Substitutions in a nanobody directed at a MarR family transcriptional regulator

The target was a bacterial MarR family transcriptional regulator.

Target sequence: MLKTVKVHDAVKGEDSISGTGVLVDRLWPRGIAKADLDYDEWFKDVAPSPELRKWWGHDDDSFQEFSRRYRAELDDRESEELTRLLSLAKEGDLTLLFGAADREINHAVVLKDWLEEHLEK

Starting nanobody, numbered sequentially along the chain: EVKLVESGGGLVQPGGSLRLSCAASGFTVSTADMAWYRQTPGKQRDLVADISSEGYTIYGDSVKGRFTISRDNTKNTVYLQMNSLKPEDTAVYYCTAVYKESPSAISSTLSWGQGTQVTVSS

All structures and changes in binding were predicted by computation, and none was confirmed by measurement.

The first variant carried Asp33Arg in CDR1 and Ser107Val in CDR3, and was predicted to bind far worse than the starting nanobody, which served as the template. Asp33 had formed salt bridges with target Arg26 and Lys44, while Ser107 had hydrogen-bonded to target Glu41 and the backbone of Trp42. No reliable complex emerged for the variant. Arginine probably faced repulsion from the two basic residues, and valine had no hydroxyl to offer, so either substitution could have done the damage.

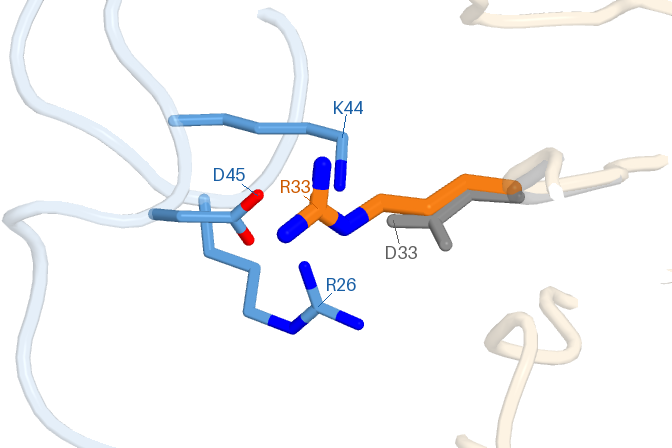
Asp33Arg laid onto the template's pose near target Arg26, Lys44 and Asp45, with the old side chain in gray, the new one in orange and target residues in blue. Throughout, dashed lines are the polar contacts of just the one model drawn; some don't hold up in repeat predictions, and the text doesn't count them.

Following Lys100Asp and Ile106Leu, both in CDR3, the nanobody was expected to bind much less tightly. In the template, Lys100 paired with target Glu81, and Ile106 rested against target Phe43, Glu81 and Arg84. The variant could not be placed with confidence. Turning a salt bridge into a pair of like charges was the more drastic change chemically, although this variant did not separate the two.

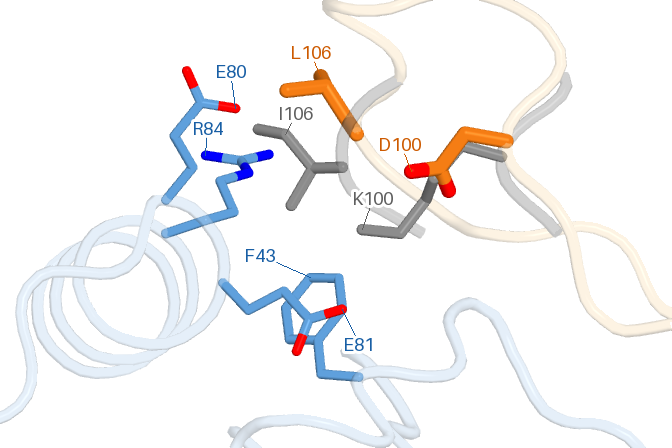
Lys100Asp and Ile106Leu on the template's pose, with target Phe43, Glu80, Glu81 and Arg84.

Under Met34Thr and Ser107Gly, the modelled interface became far weaker. Met34, in CDR1, had made no lasting contact with the target, so any effect there was probably indirect, perhaps through the nanobody's own packing. Glycine removed the serine side chain that lay against target Glu41 and may also have loosened CDR3. The resulting structure was too uncertain to distinguish these explanations.

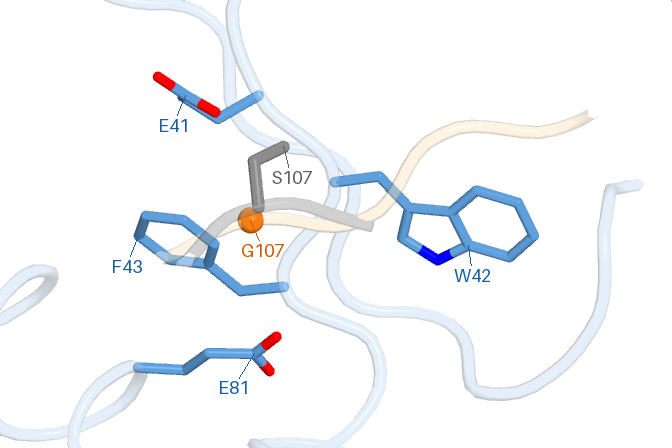
Ser107Gly with target Glu41, Trp42, Phe43 and Glu81.

With Ile106Leu and Leu110Pro, predicted affinity was greatly diminished. Leu110, in CDR3, had packed against target Trp28 and made a backbone hydrogen bond to target Lys34. Proline restricts the backbone and lacks an amide hydrogen, so it could have distorted this end of the loop. No dependable binding mode was found, and a contribution from position 106 could not be excluded.

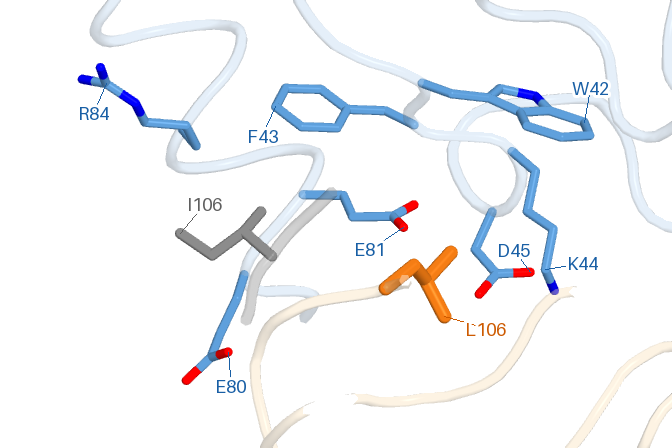
Ile106Leu on the template's pose, near target Phe43, Glu80, Glu81 and Arg84.

The next variant combined Ile106Pro with Ser108Trp, and its computed affinity was lowered relative to the template. Pro106 still touched target Phe43 and Glu81 but no longer reached Arg84. Trp108 kept the serine's main-chain hydrogen bond with target Trp42 and its packing on Lys44, while trading packing on Trp42 for contact with Asp45 and a hydrogen bond to Glu81. Binder Lys100 lost its salt bridge to that same glutamate. New contacts from binder Ile58 to target Leu27 and from binder Ser107 to target Phe43 apparently did not offset the losses.

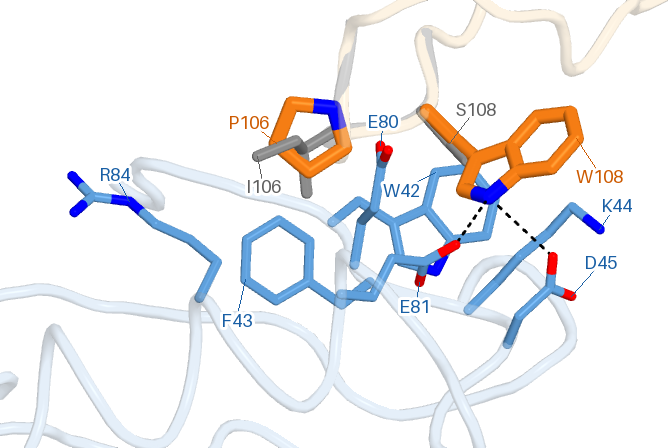
Ile106Pro and Ser108Trp among target Trp42, Phe43, Lys44, Asp45, Glu81 and Arg84.

The pairing of Asp33Arg with Ser108Phe was predicted to be severely detrimental. Once more, a positive side chain replaced the aspartate that had bridged target Arg26 and Lys44. Phenylalanine also brought a large ring to a position where a small serine had fitted against target Trp42 and Lys44. Charge repulsion and crowding were both plausible, but no trustworthy complex was available to show either.

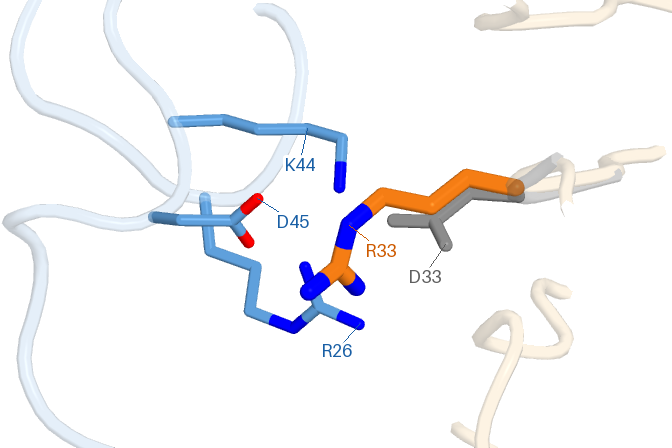
Asp33Arg on the template's pose, beside target Arg26, Lys44 and Asp45.

When Ala105Ser and Ile106Leu were made together, the nanobody was predicted to bind better. Position 105 had no persistent target contact before or after. Leu106 kept the packing on target Phe43 and Arg84 and touched Glu80 in place of Glu81, while binder Thr109 gained a hydrogen bond to target Lys34. CDR3 may have settled differently, though neither substitution could be credited alone. The result also suggested that Lys100Asp and Leu110Pro had been the harmful partners of Ile106Leu earlier. This variant became the template.

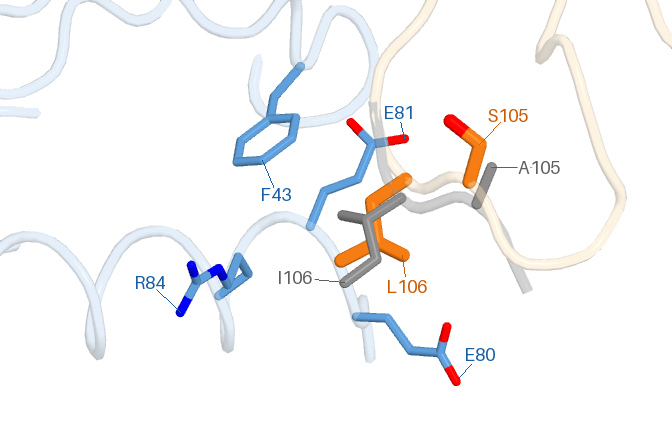
Ala105Ser and Ile106Leu with target Phe43, Glu80, Glu81 and Arg84.

Following Asp50Met and Ser53Gln in CDR2, the nanobody was expected to bind more tightly than the new template. Both aspartate and methionine at position 50 lay against target Leu27, but a flexible nonpolar chain is a more natural neighbor for leucine than a carboxylate, which is costly to remove from water. Ser53 had only grazed target Arg26, whereas the longer Gln53 formed a hydrogen bond with target Lys44. Either change could explain the gain, and both were carried forward.

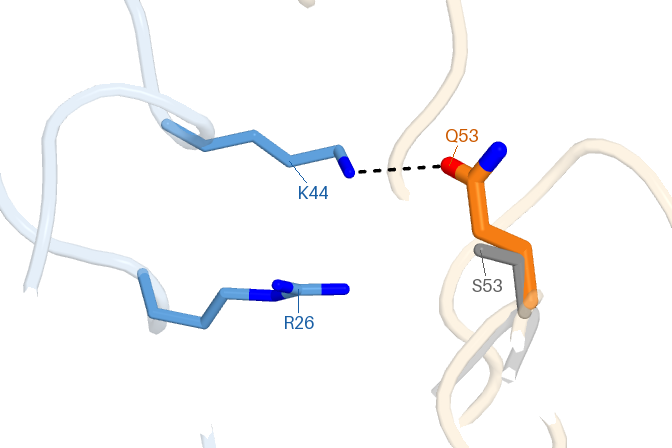
Ser53Gln with target Arg26 and Lys44.

Under Tyr56Ala in CDR2 and Ser108Asp in CDR3, the modelled interface became stronger. Tyr56 had by now been touching target Pro50 and Glu51, with a hydrogen bond to the latter, and alanine kept only the Pro50 contact. Its neighbor Thr57 gained a backbone hydrogen bond to target Lys54. Asp108 preserved the serine's contacts and added a salt bridge to target Lys44 and a hydrogen bond to that residue's backbone. These gains seemingly outweighed the costs, which included the nearby like charge of target Asp45 and the loss of binder Asp33's salt bridge to Lys44. Both substitutions entered the template.

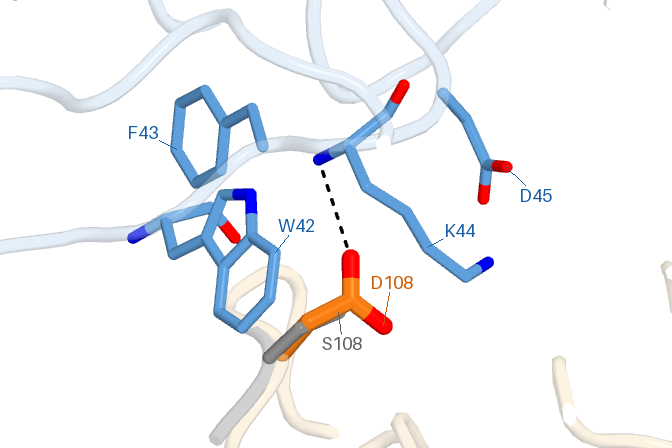
Ser108Asp with target Trp42, Phe43, Lys44 and Asp45.

With Asp33Arg and Ile58Gln, predicted affinity fell far below that of the template. Asp33 had still formed a salt bridge with target Arg26 and leaned on Lys44, whereas Ile58, in CDR2, had only brushed target Arg53 and Lys54. As with both earlier variants containing Arg33, no convincing complex formed. The same outcome with three different partners pointed toward the charge reversal, although it was never tested alone.

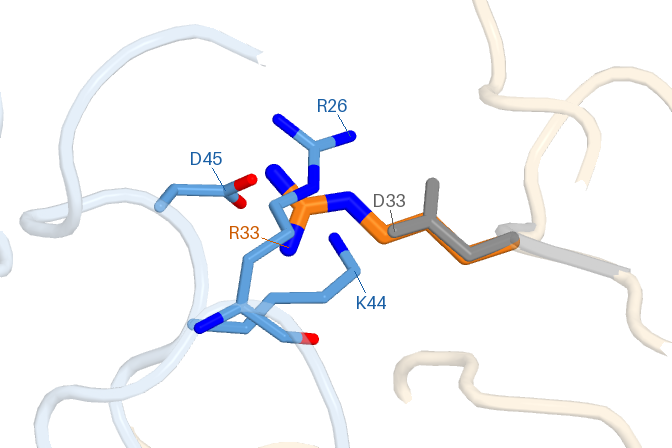
Asp33Arg overlaid on the template's pose, with target Arg26, Lys44 and Asp45.

Another variant combined Ser52Leu with Leu106Phe, and its computed affinity was lowered. Position 52, in CDR2, remained marginal, with light contact shifting from target Arg26 and Pro50 to Arg26 and Leu27. Phe106 met the same target residues as leucine did in this template: Phe43, Glu80, Glu81 and Arg84. The losses lay elsewhere, as binder Asp33, Ala56 and Thr57 gave up their contacts with target Lys44, Pro50 and Lys54, respectively. Added bulk at either site may have shifted the nanobody.

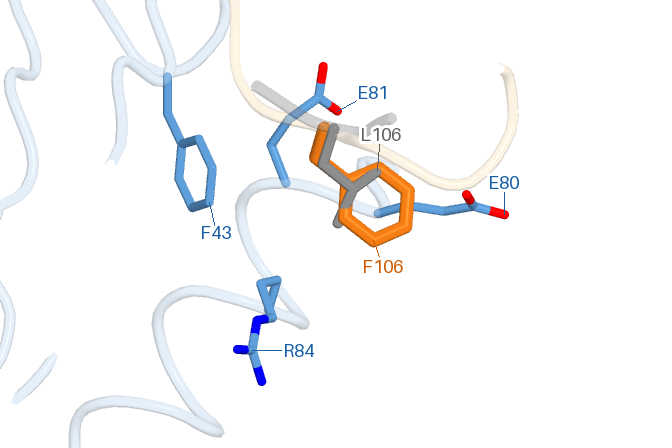
Leu106Phe with target Phe43, Glu80, Glu81 and Arg84.

Thr57Tyr together with Ser107Leu was predicted to be strongly detrimental. Thr57 had bonded to target Lys54 through its backbone, which tyrosine could in principle also do. Leucine, however, put a larger, nonpolar group where Ser107 had hydrogen-bonded to target Glu41 and Trp42. Position 107 was therefore the likelier cause, though the variant's own contacts could not be established.

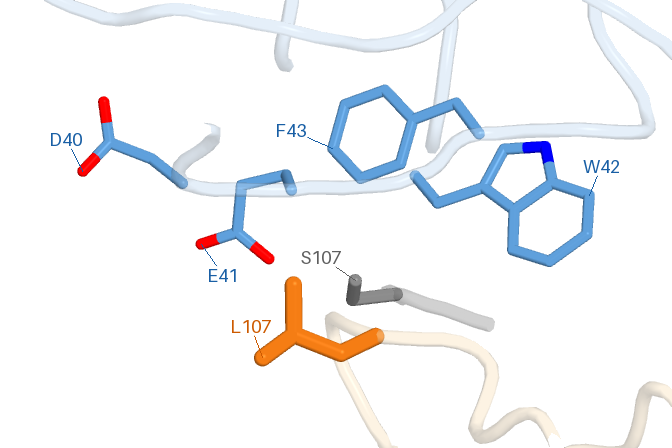
Ser107Leu on the template's pose, near target Asp40, Glu41, Trp42 and Phe43.

When Ser107Leu was made with Thr57Asp instead, the nanobody was again predicted to bind far worse. An aspartate might have complemented target Lys54, yet the binding mode remained unresolved. Since aromatic and acidic residues at position 57 gave the same result, the shared loss of Ser107 was the simplest explanation.

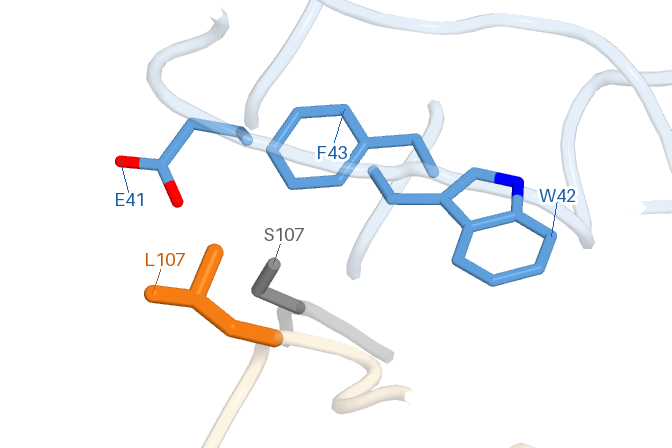
Ser107Leu with target Glu41, Trp42 and Phe43.

Following Leu106Ile and Ser107Met, binding was expected to be much less tight. The first substitution restored the starting residue against target Phe43 and Arg84, and the second replaced the hydroxyl near target Glu41 with a long nonpolar chain. No credible complex resulted. Isoleucine had supported a defined interface in the starting design, so suspicion again fell mainly on position 107.

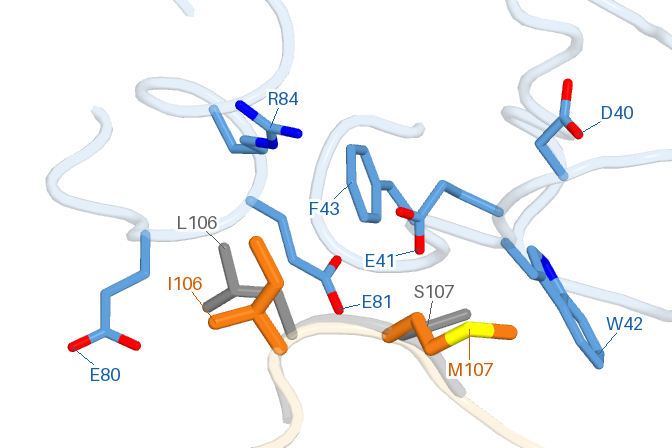
Leu106Ile and Ser107Met among target Glu41, Trp42, Phe43, Glu80, Glu81 and Arg84.

Under Asp108Ala and Thr109Val, the modelled interface became far weaker. Alanine removed the carboxylate that had paired with target Lys44. Valine kept roughly the shape of threonine, which had hydrogen-bonded to target Lys34, but lacked its hydroxyl. The nanobody's position became uncertain, plausibly because CDR3 had lost polar partners for both lysines at once.

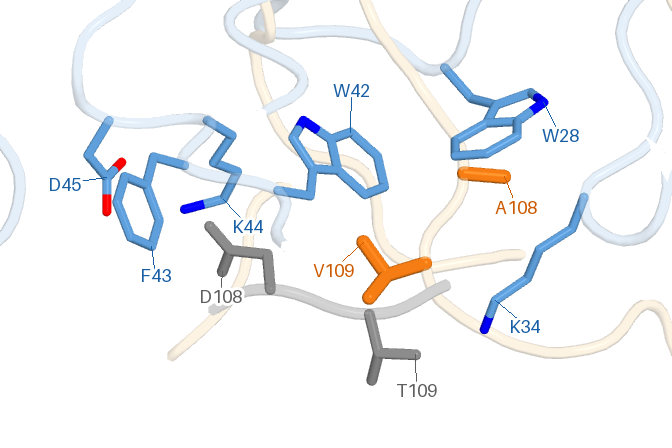
Asp108Ala and Thr109Val on the template's pose, near target Trp28, Lys34, Trp42, Lys44 and Asp45.

With Val98Ile and Asp108Leu, predicted affinity was sharply diminished. Both original CDR3 residues had packed against target Trp42 and Lys44. Isoleucine may have crowded this shared site, while leucine could not form the salt bridge to Lys44. No reliable arrangement was obtained, as with the preceding variant, which had also made position 108 nonpolar.

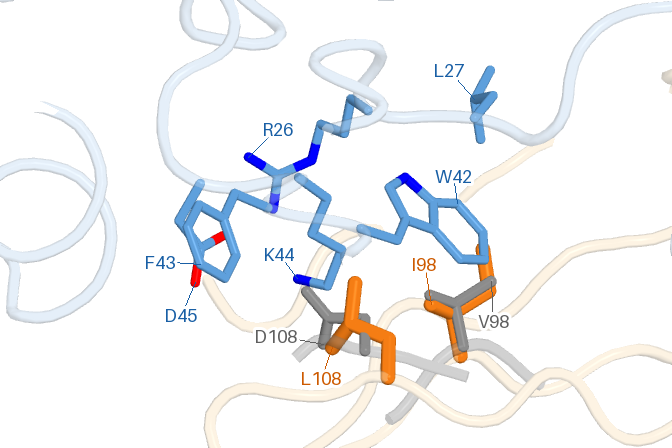
Val98Ile and Asp108Leu among target Arg26, Leu27, Trp42, Lys44 and Asp45.

A further variant combined Ile58Pro with Leu106Ile, and its computed affinity was greatly lowered. Ile106 touched the same target residues as leucine, so the contacts there did not explain the decline. Pro58 lost the faint contacts with target Arg53 and Lys54, and the adjacent Thr57 lost its backbone hydrogen bond to Lys54. Proline may have altered the CDR2 backbone, though a poorer fit of isoleucine could also have contributed.

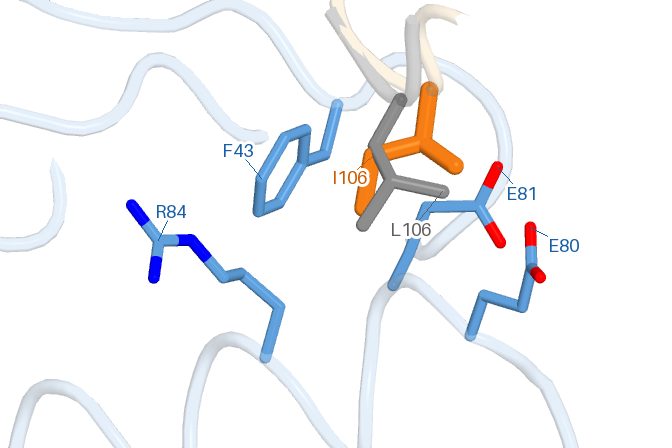
Leu106Ile with target Phe43, Glu80, Glu81 and Arg84.

The combination of Thr57Trp and Thr109Trp was predicted to be detrimental. Trp57 kept the backbone hydrogen bond to target Lys54 and added packing against it. Trp109 lay against target Lys34 without the threonine's hydrogen bond, while binder Leu110 regained a backbone hydrogen bond to that lysine. These contacts did not clearly account for the decline, which may have reflected the cost of accommodating two large rings.

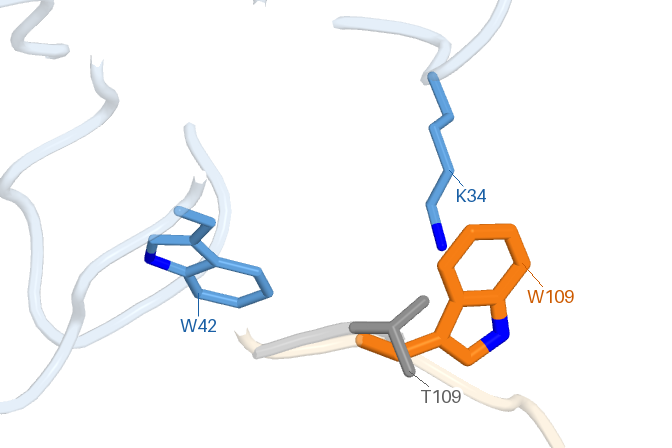
Thr109Trp with target Lys34 and Trp42.

The best design was therefore the template carrying Asp50Met, Ser53Gln, Tyr56Ala, Ala105Ser, Ile106Leu and Ser108Asp. It was predicted to bind far better than the starting nanobody, and its interface was modelled with confidence.

Final sequence: EVKLVESGGGLVQPGGSLRLSCAASGFTVSTADMAWYRQTPGKQRDLVAMISQEGATIYGDSVKGRFTISRDNTKNTVYLQMNSLKPEDTAVYYCTAVYKESPSSLSDTLSWGQGTQVTVSS

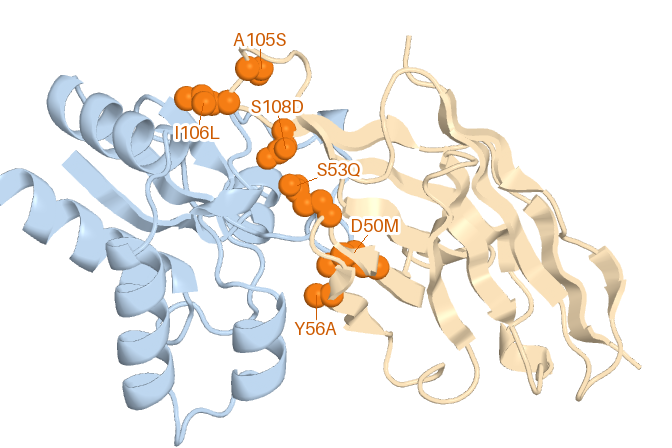
The final complex, with the target in pale blue, the nanobody in pale orange and the side chains that differ from the start as orange spheres.

The predictions favored a CDR3 that followed target Glu41 through Lys44 closely, with compact polar side chains at its center. Serine at binder position 107 bonded to target Glu41 and Trp42, aspartate at 108 paired with Lys44 while its backbone held Trp42, and threonine at 109 bonded to Lys34. Around these, aliphatic residues supplied packing: Val98 against target Trp42 and Lys44, Leu106 against Phe43 and the helix bearing Glu80, Glu81 and Arg84, and Leu110 against Trp28.

Across the interface, the favored design matched the target's charges. Binder Asp33 and Glu54 met target Arg26, binder Lys100 met target Asp45 and Glu81, and framework Asp46 met target Arg30, although positions 46 and 54 were never varied. In CDR2, the predictions favored nonpolar methionine at 50 against target Leu27, glutamine at 53 reaching Lys44, and a small residue at 56 beside a backbone able to bond to Lys54.

The predictions disfavored variants with charge reversal at binder positions 33 or 100, loss of the hydroxyl at 107, nonpolar residues at 108, proline at 58, 106 or 110, and aromatic bulk at 57, 106, 108 or 109. Because every variant carried two substitutions, these preferences remained inferences, best supported where a result recurred with different partners, as it did for Asp33 and Ser107.